# A Nanobody Against Cystatin F, Read Through Its Interface

The target is cystatin F, and the binder is a nanobody; residues are numbered sequentially along each chain shown.

Target sequence: MRAATLLTLCCLAAGSCRAPPDFCSQDLNLGIQPGSPKPINTNDPRVLKAARYSVEQFNNYTNDIFLYKEAHISKALVQVVKGLKYMIEVQISRTTCRKTSHPTLDHCDFQTNPALQQTLWCYSVVWVIPWLQWVQVPVLRCH

Starting nanobody sequence: EVQLVESGGGVVQPGGSLRLSCVASRITYPIYLMAWYRQTPGNQRDWLATIFITGSTEYADSVKGRFTVSRDNAKNTVYLQMNSLRPEDTALYYCRDDSFEYWGQGTLVTVSS

A model of the two together, with the target as the first chain:
């Protein structure tokens, strides 16, 4: 049985946290009204990048010896806000890369030893404001 | 892979107007936003305006009220209407999609007497 890993963040709209308006009840859409979330292809490069941001945040907040890498994206939505908000369902799996080696995830293979294999189902929200070169992962829940 | 082509640049007098176009082709996935930038020699590219697939817009303070971005989804084209042009608006103008992977060659706008 896998224990659920839940990482929930709600921050004030301070520069250090950049909490999204719909997550912390703060309204950051002062010039833009939010659109409805719409389905987006899970093979879309923007979705693939959002999944990578999510697993990188997971690796930063957890103390596993091995790094995790995105394994499968089962669902993705995109929402127009001040920027683009991606809501994704992604499985992440333990790799053979050790966290202390600081490797590039692109070169990490998944564990094949059943004793070391671990896969988590995650829900994440990734908020990107591309013209400001800004990205955050305000929601990441893994179980 | 998406190809973006800017056009409509030229020479115009101060106080004049110009309309730039950005045509997207080779589209594999929907484009959710398009952004306009400009660059003067020796400087970074400055963001000017963004238009979303929903029609919503954002503007940099430096151009708000003078520039208007619009889109024609049927033609996969975005426009930048530039009014009340000033010599400091002289620059190479670029559009960019939300992949943010490539810059086009841009279109030159010269504002001079």
């Amino acid at each position: 049985m896998r224990a659920a890993t839940l990482l929930t963040l709600c921050c004030l709209a301070a520069g250090s946290c950049r909490a999204p308006p719909d997550f912390c009840s703060q309204d950051l859409n002062l010039g833009i009204q939010p659109g409805s979330p719409k389905p987006i292809n899970t093979n879309d490069p923007r979705v693939l990048k959002a999944a990578r941001y999510s697993v990188e945040q997971f690796n930063n907040y957890t103390n596993d010896i091995f790094l995790y890498k995105e394994a499968h994206i089962s669902k993705a939505l995109v929402q127009v806000v001040k920027g683009l908000k991606y809501m994704i369902e992604v499985q992440i799996s333990r790799t053979t890369c050790r966290k202390t080696s600081h490797p590039t995830l692109d070169h990490c293979d998944f564990q094949t030893n059943p004793a070391l294999q671990q896969t988590l189902w995650c829900y994440s929200v990734v908020w990107v404001i591309p013209w400001l070169q800004w990205v955050q992962v305000p929601v990441l829940r893994c179980h | 892979e998406v190809q973006l082509v800017e056009s409509g640049g030229g020479v115009v007098q101060p106080g004049g107007s110009l309309r730039l176009s950005c045509v997207a082709s080779r589209i594999t996935y929907p484009i959710y936003l398009m952004a306009w930038y400009r660059q003067t020699p020796g400087n970074q590219r400055d963001w000017l305006a963004t238009i979303f697939i929903t029609g919503s817009t954002e503007y940099a303070d430096s151009v708000k009220g003078r520039f208007t971005v619009s889109r024609d989804n049927a033609k996969n084209t975005v426009y930048l209407q530039m009014n009340s042009l000033r010599p400091e608006d002289t620059a190479l103008y670029y559009c960019r999609d939300d992949s943010f992977e490539y810059w086009g060659q841009g279109t030159l706008v010269t504002v001079s007497s």

All structures and binding effects described here are computed by a model, not measured at the bench.

## CDR1 and CDR2 near Pro45, Val80 and Trp131

Trial 1 makes two replacements in the starting design, the first parent sequence: Tyr29→Leu in CDR1 and Thr50→Val in CDR2. Tyr29 lies against the target's Asn41, Asp44 and Pro45, while Thr50 sits on the target's Trp131. The pair is predicted to be advantageous, and both replacements are carried forward. Leu29 now touches only Pro45, and Val50 stays on Trp131. A nonpolar valine probably suits the indole better than a threonine hydroxyl does, though the two effects cannot be separated.

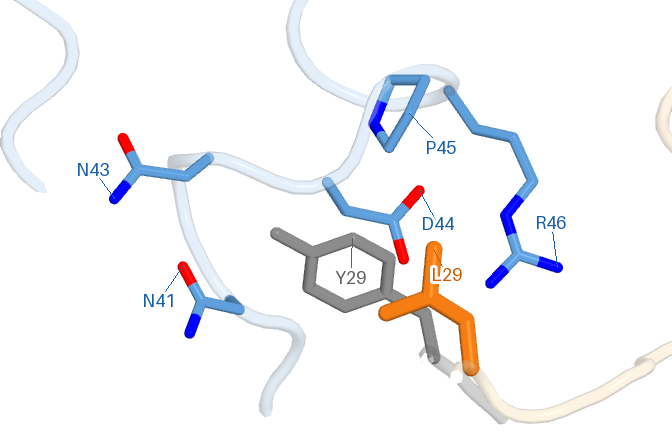
Close-up of Tyr29→Leu, with the old side chain in gray, the new one in orange and target residues Asn41, Asn43, Asp44, Pro45 and Arg46 in blue. In every panel, a dashed line is a polar contact in that particular model; a bond that most other predictions lack is treated as absent in the text.

Trial 2 combines Pro30→Ile in CDR1 with Phe52→Met and Thr54→Asn in CDR2. Pro30 gives a backbone hydrogen bond to the target's Arg46; Phe52 covers Val80, Gly83 and Trp131; Thr54 rests on Val80. The triple change comes out ahead in the prediction and joins the parent sequence. Ile30 keeps the backbone bond, Met52 holds Val80 and Trp131 but leaves Gly83, and Asn54 only grazes Val80. The binder's Tyr32 also loses Ile40. With contacts lost rather than gained, the list does not explain the improvement.

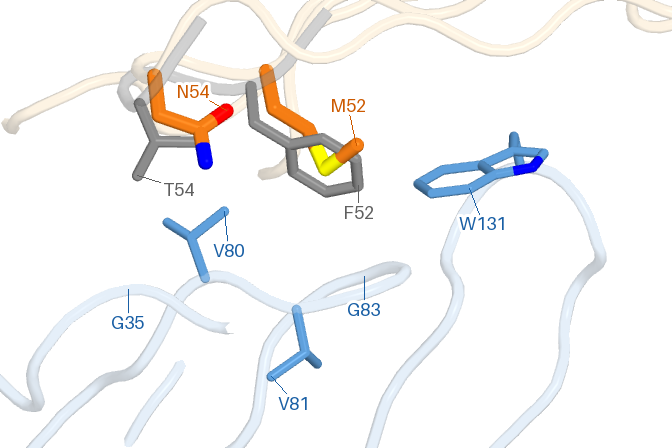
Close-up of Phe52→Met and Thr54→Asn, with target residues Gly35, Val80, Val81, Gly83 and Trp131.

Trial 3 tests Ile30→Trp alone. Ile30 contributes its backbone hydrogen bond to Arg46, with no side-chain contact listed. The modelled interaction gets weaker, and the parent sequence stands. Trp30 preserves the same backbone bond, but the binder's modelled placement shifts. The bulk of the indole, which finds no partner on the target, may be what disturbs it.

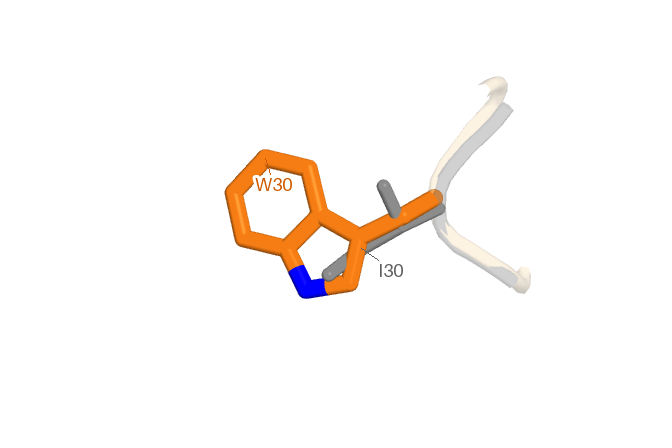
Close-up of Ile30→Trp, where no target residue is close enough to be drawn.

Trial 4 brings together Leu29→Ser, Val50→Thr and Asn54→Asp. In the parent sequence, Leu29 covers the target's Asp44 and Pro45, Val50 sits on Trp131, and Asn54 skims Val80. The combination is predicted to be damaging and is dropped. Ser29 forms a hydrogen bond to Arg46, Thr50 remains on Trp131, Asp54 still skims Val80, and the binder's Glu58 gains contact with Trp131. Losing leucine's nonpolar cover over Pro45 may outweigh the new polar contact, but no single replacement can be blamed.

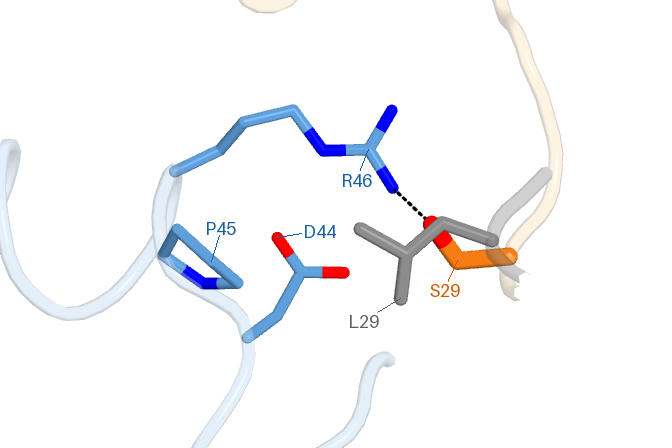
Close-up of Leu29→Ser, with target residues Asp44, Pro45 and Arg46.

## CDR3 between Arg46 and Pro130

Trial 5 makes one replacement, Phe100→Leu in CDR3, where the phenylalanine lies against the target's Pro130. It is predicted to be advantageous, and Leu100 enters the parent sequence. Leu100 moves to Arg46, and its neighbors rearrange. Asp98 gives up a salt bridge with Arg46 and contact with Leu84; it gains contact with Pro130 and a side-chain hydrogen bond to the backbone of Trp131. Ser99 now hydrogen-bonds to Arg46. The smaller leucine probably gives the loop room to settle this way.

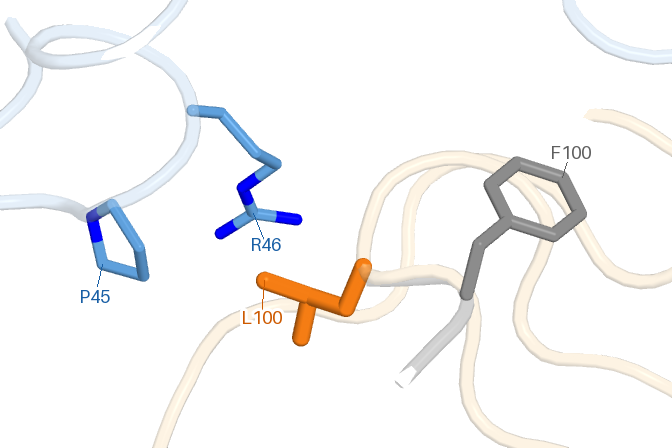
Close-up of Phe100→Leu, with the old binder laid onto the new pose and target residues Pro45 and Arg46.

## CDR1 and CDR2 around Leu84 and Trp131

Trial 6 introduces Leu29→Glu, Leu33→Val and Met52→Trp. Leu29 touches Pro45; Leu33, also in CDR1, reaches Leu84, Pro130 and Trp131; Met52 covers Val80 and Trp131. Together they come out far behind in the prediction, leaving the parent sequence unchanged. The model no longer places the binder reliably, so there are no new contacts to interpret. A charged glutamate is probably a poor substitute for leucine beside Pro45, but its share of the loss is unknown.

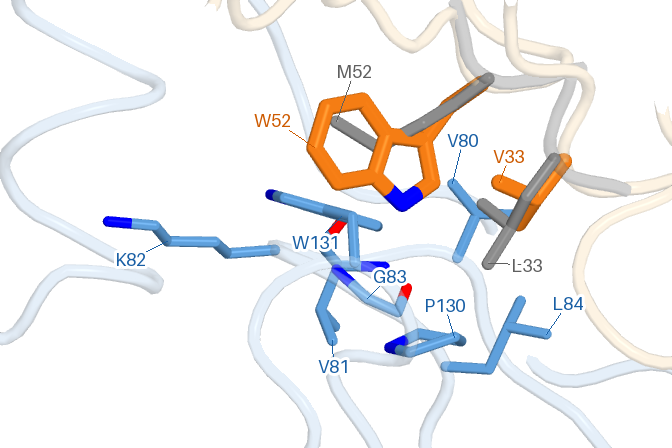
Close-up of Met52→Trp and Leu33→Val, with target residues Val80, Val81, Lys82, Gly83, Leu84, Pro130 and Trp131.

Trial 7 examines Tyr32→Asp by itself. This CDR1 tyrosine spans the target's Arg46, Val78 and Leu84. The replacement is predicted to be severely damaging and is not kept. No trustworthy placement emerges for Asp32. A small, charged side chain cannot supply tyrosine's broad nonpolar surface against Val78 and Leu84, which likely matters more than any attraction to Arg46.

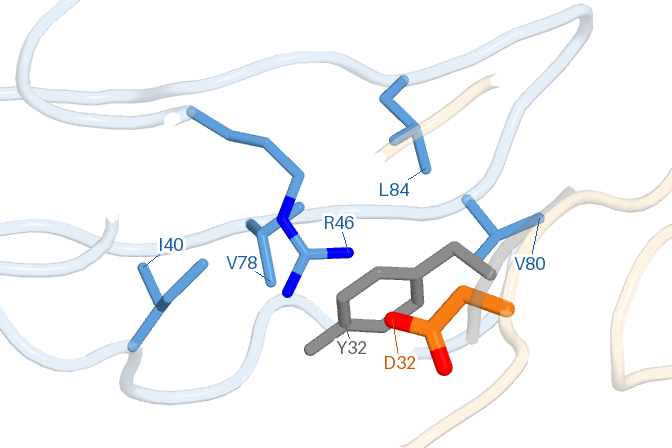
Close-up of Tyr32→Asp, with the variant laid onto the earlier design's pose and target residues Ile40, Arg46, Val78, Val80 and Leu84.

Trial 8 joins Leu29→Phe and Ile30→Thr with Glu58→Pro in CDR2. Leu29 contacts Pro45, Ile30 supplies the backbone bond to Arg46, and Glu58 lies against Trp131. The modelled interaction gets much weaker, so none of the three is adopted. Again the binder has no dependable position from which to read contacts. Proline's rigidity may disturb CDR2, although the trial does not isolate it.

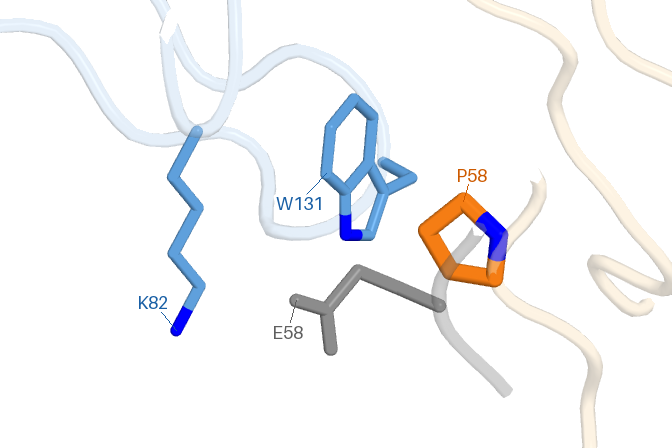
Close-up of Glu58→Pro, with target residues Lys82 and Trp131.

## CDR3 and CDR1 across Arg46, Lys49 and Trp131

Trial 9 alters three adjacent CDR3 residues: Ser99→Asp, Leu100→Trp and Glu101→Ala. Ser99 hydrogen-bonds to Arg46 and lies against it, Leu100 also rests on Arg46, and Glu101 forms a salt bridge with the target's Lys49. The set is predicted to be strongly damaging, and the parent sequence is retained. Asp99 stays near Arg46 and takes over Lys49 through a salt bridge and a backbone hydrogen bond, while Trp100 and Ala101 have no lasting target contact. Asp98 returns to Arg46 and Leu84, abandoning Pro130 and its bond to Trp131. The loop may not accommodate tryptophan's bulk, but the three effects remain entangled.

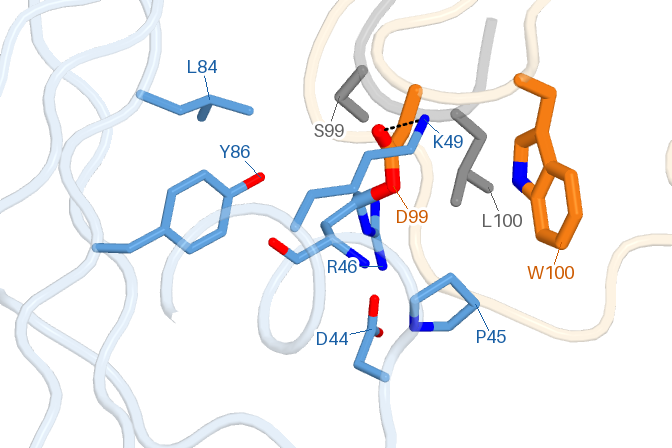
Close-up of Ser99→Asp and Leu100→Trp, with target residues Asp44, Pro45, Arg46, Lys49, Leu84 and Tyr86.

Trial 10 pairs Leu33→Phe with Asp98→Glu. Leu33 touches Leu84, Pro130 and Trp131; Asp98 meets Pro130 and hydrogen-bonds through its side chain to the backbone of Trp131. The pair falls far behind in the prediction and goes no further. Phe33 keeps its partners and adds Gly83. Glu98 covers Pro130 and Trp131 but loses the hydrogen bond. Elsewhere, Tyr32 and Ile53 reach Val80, Glu58 forms a salt bridge with Lys82, and Met52 leaves Val80. The lost hydrogen bond may contribute, yet the contacts do not account for so large a drop.

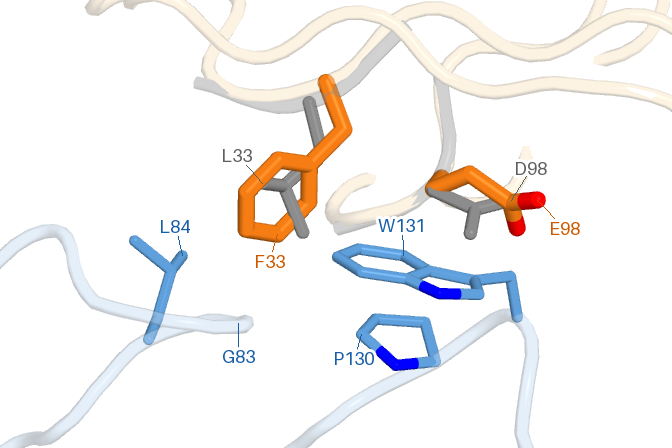
Close-up of Leu33→Phe and Asp98→Glu, with target residues Gly83, Leu84, Pro130 and Trp131.

Trial 11 combines Ile30→Pro with Ser99→Asp. Both parent residues engage Arg46, Ile30 through its backbone and Ser99 through a hydrogen bond and direct packing. The outcome is predicted to be heavily damaging, and neither replacement is carried forward. Pro30 keeps its backbone bond. Asp99 gains a salt bridge with Arg46, a hydrogen bond to Tyr86 and contact with Leu84, while Leu29 adds Asp44. These apparently richer contacts leave the result unexplained.

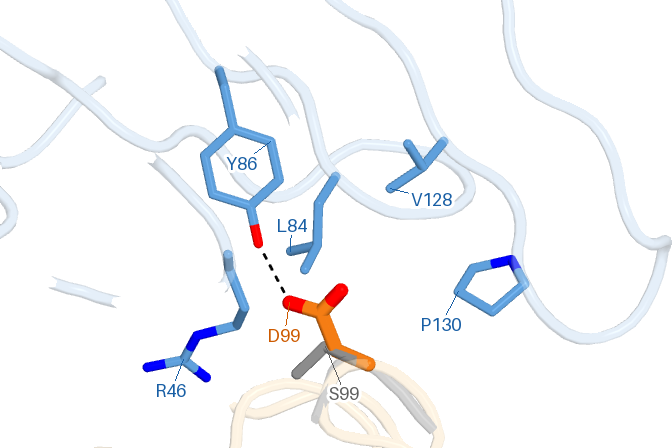
Close-up of Ser99→Asp, with target residues Arg46, Leu84, Tyr86, Val128 and Pro130.

Trial 12 applies Leu29→Ala and Ser99→Thr, at positions that contact Pro45 and Arg46, respectively. The modelled interaction gets weaker, though not drastically, and the parent sequence remains. Ala29 loses Pro45 and merely brushes Arg46. Thr99 preserves the hydrogen bond and adds Leu84, whereas Leu33 loses Leu84. Alanine is probably too small to cover Pro45, but the threonine may also contribute.

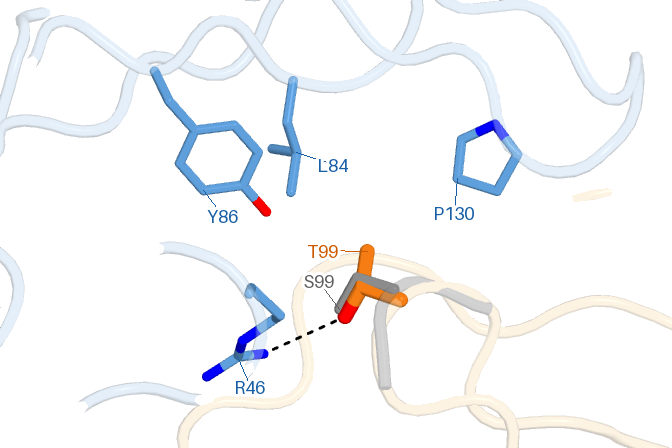
Close-up of Ser99→Thr, with target residues Arg46, Leu84, Tyr86 and Pro130.

Trial 13 gathers Leu29→Tyr, Tyr32→His and Asp98→Gln. Leu29 covers Pro45, Tyr32 spans Arg46, Val78 and Leu84, and Asp98 joins Pro130 to the backbone of Trp131. The combination is predicted to be highly damaging and is set aside. The model gives no reliable arrangement of the new side chains. Histidine offers less nonpolar surface than tyrosine, a plausible but unisolated cause.

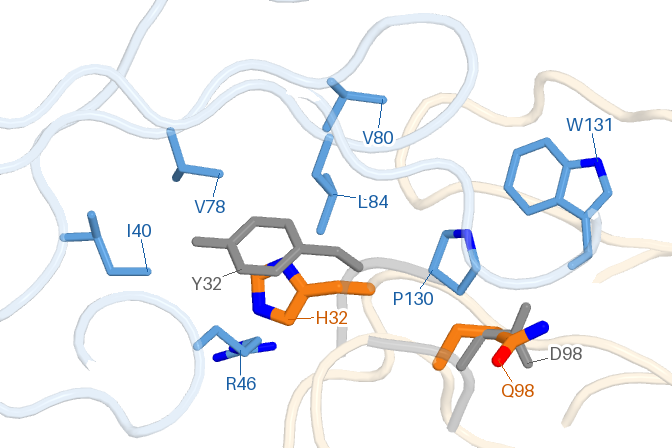
Close-up of Tyr32→His and Asp98→Gln, with the variant laid onto the earlier design's pose and target residues Ile40, Arg46, Val78, Val80, Leu84, Pro130 and Trp131.

## The Arg46 backbone bond and the outer contacts

Trial 14 introduces Ile30→Glu, Ser56→Tyr in CDR2 and Glu101→Tyr. Ile30 supplies its backbone bond to Arg46, Ser56 has no steady target contact, and Glu101 pairs with Lys49. The trio comes out far behind in the prediction, and the parent sequence is kept. Glu30 adds a salt bridge with Lys38 while keeping the backbone bond, Tyr56 covers Ile32 and Trp131, and Tyr101 just reaches Pro130. Met52 gains Val81 and Gly83, and Glu58 pairs with Lys82, but Asn54 loses a side-chain hydrogen bond to the backbone of Gln33. Losing the charge pair with Lys49 may contribute, since tyrosine cannot replace it.

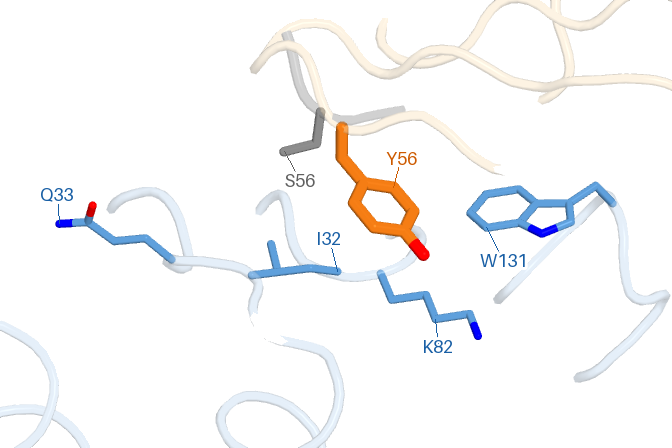
Close-up of Ser56→Tyr, with target residues Ile32, Gln33, Lys82 and Trp131.

Trial 15 returns to position 30 with Ile30→Thr alone, again where the backbone bonds to Arg46. The replacement is predicted to be tolerated, with essentially no change, so the parent sequence keeps isoleucine. Thr30 makes the same backbone bond. Because the side chain has no listed target contact, its polarity probably matters little here.

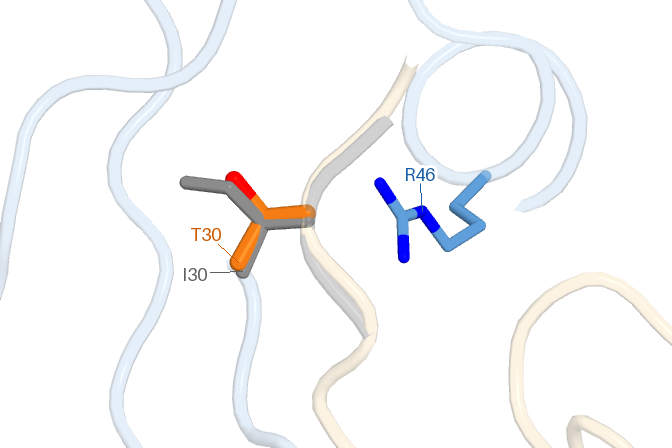
Close-up of Ile30→Thr, with target residue Arg46.

## The assembled interface

The overall best design is the one reached in trial 5. It carries Leu29, Ile30, Val50, Met52, Asn54 and Leu100, and its predicted binding is far stronger than the starting design's.

Final nanobody sequence: EVQLVESGGGVVQPGGSLRLSCVASRITLIIYLMAWYRQTPGNQRDWLAVIMINGSTEYADSVKGRFTVSRDNAKNTVYLQMNSLRPEDTALYYCRDDSLEYWGQGTLVTVSS

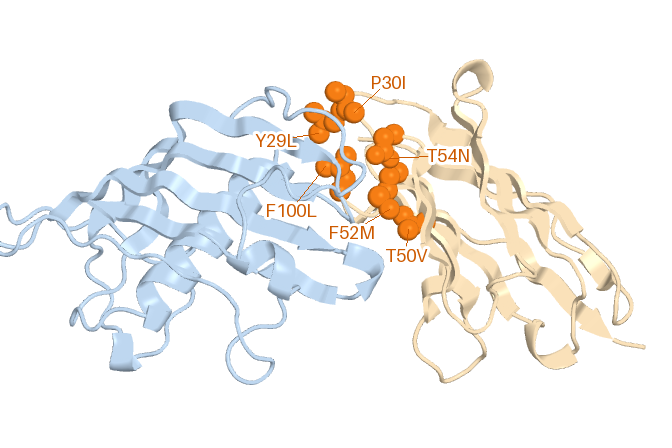
The whole final complex, with the target in pale blue, the binder in pale orange and the side chains that differ from the start shown as orange spheres.

## What this target wants from a binder

The predictions favor a nonpolar center bordered by polar contacts. Tyr32 has the clearest support: aspartate alone is severely damaging there, so a broad aromatic side chain looks important against Val78 and Leu84. Leu33, Val50 and Met52 form the nonpolar surface facing Leu84, Val80 and Trp131, although their alternatives were tried only in combinations. Leucine is also favored at position 29, over Pro45; serine, alanine, glutamate, phenylalanine and tyrosine there all belong to losing sets.

In CDR3, leucine at position 100 is favored over phenylalanine on direct evidence, and tryptophan appears only in a losing set. Asp98, Ser99 and Glu101 serve Trp131, Arg46 and Lys49. Changes to them always accompany a loss, but never alone, so keeping them is a cautious choice. Position 30 mainly offers its backbone: isoleucine and threonine are equivalent in the prediction, while tryptophan is worse. Above all, the predictions advise against charge in place of Tyr32 and against judging a replacement by its number of contacts, since several losing variants gain them.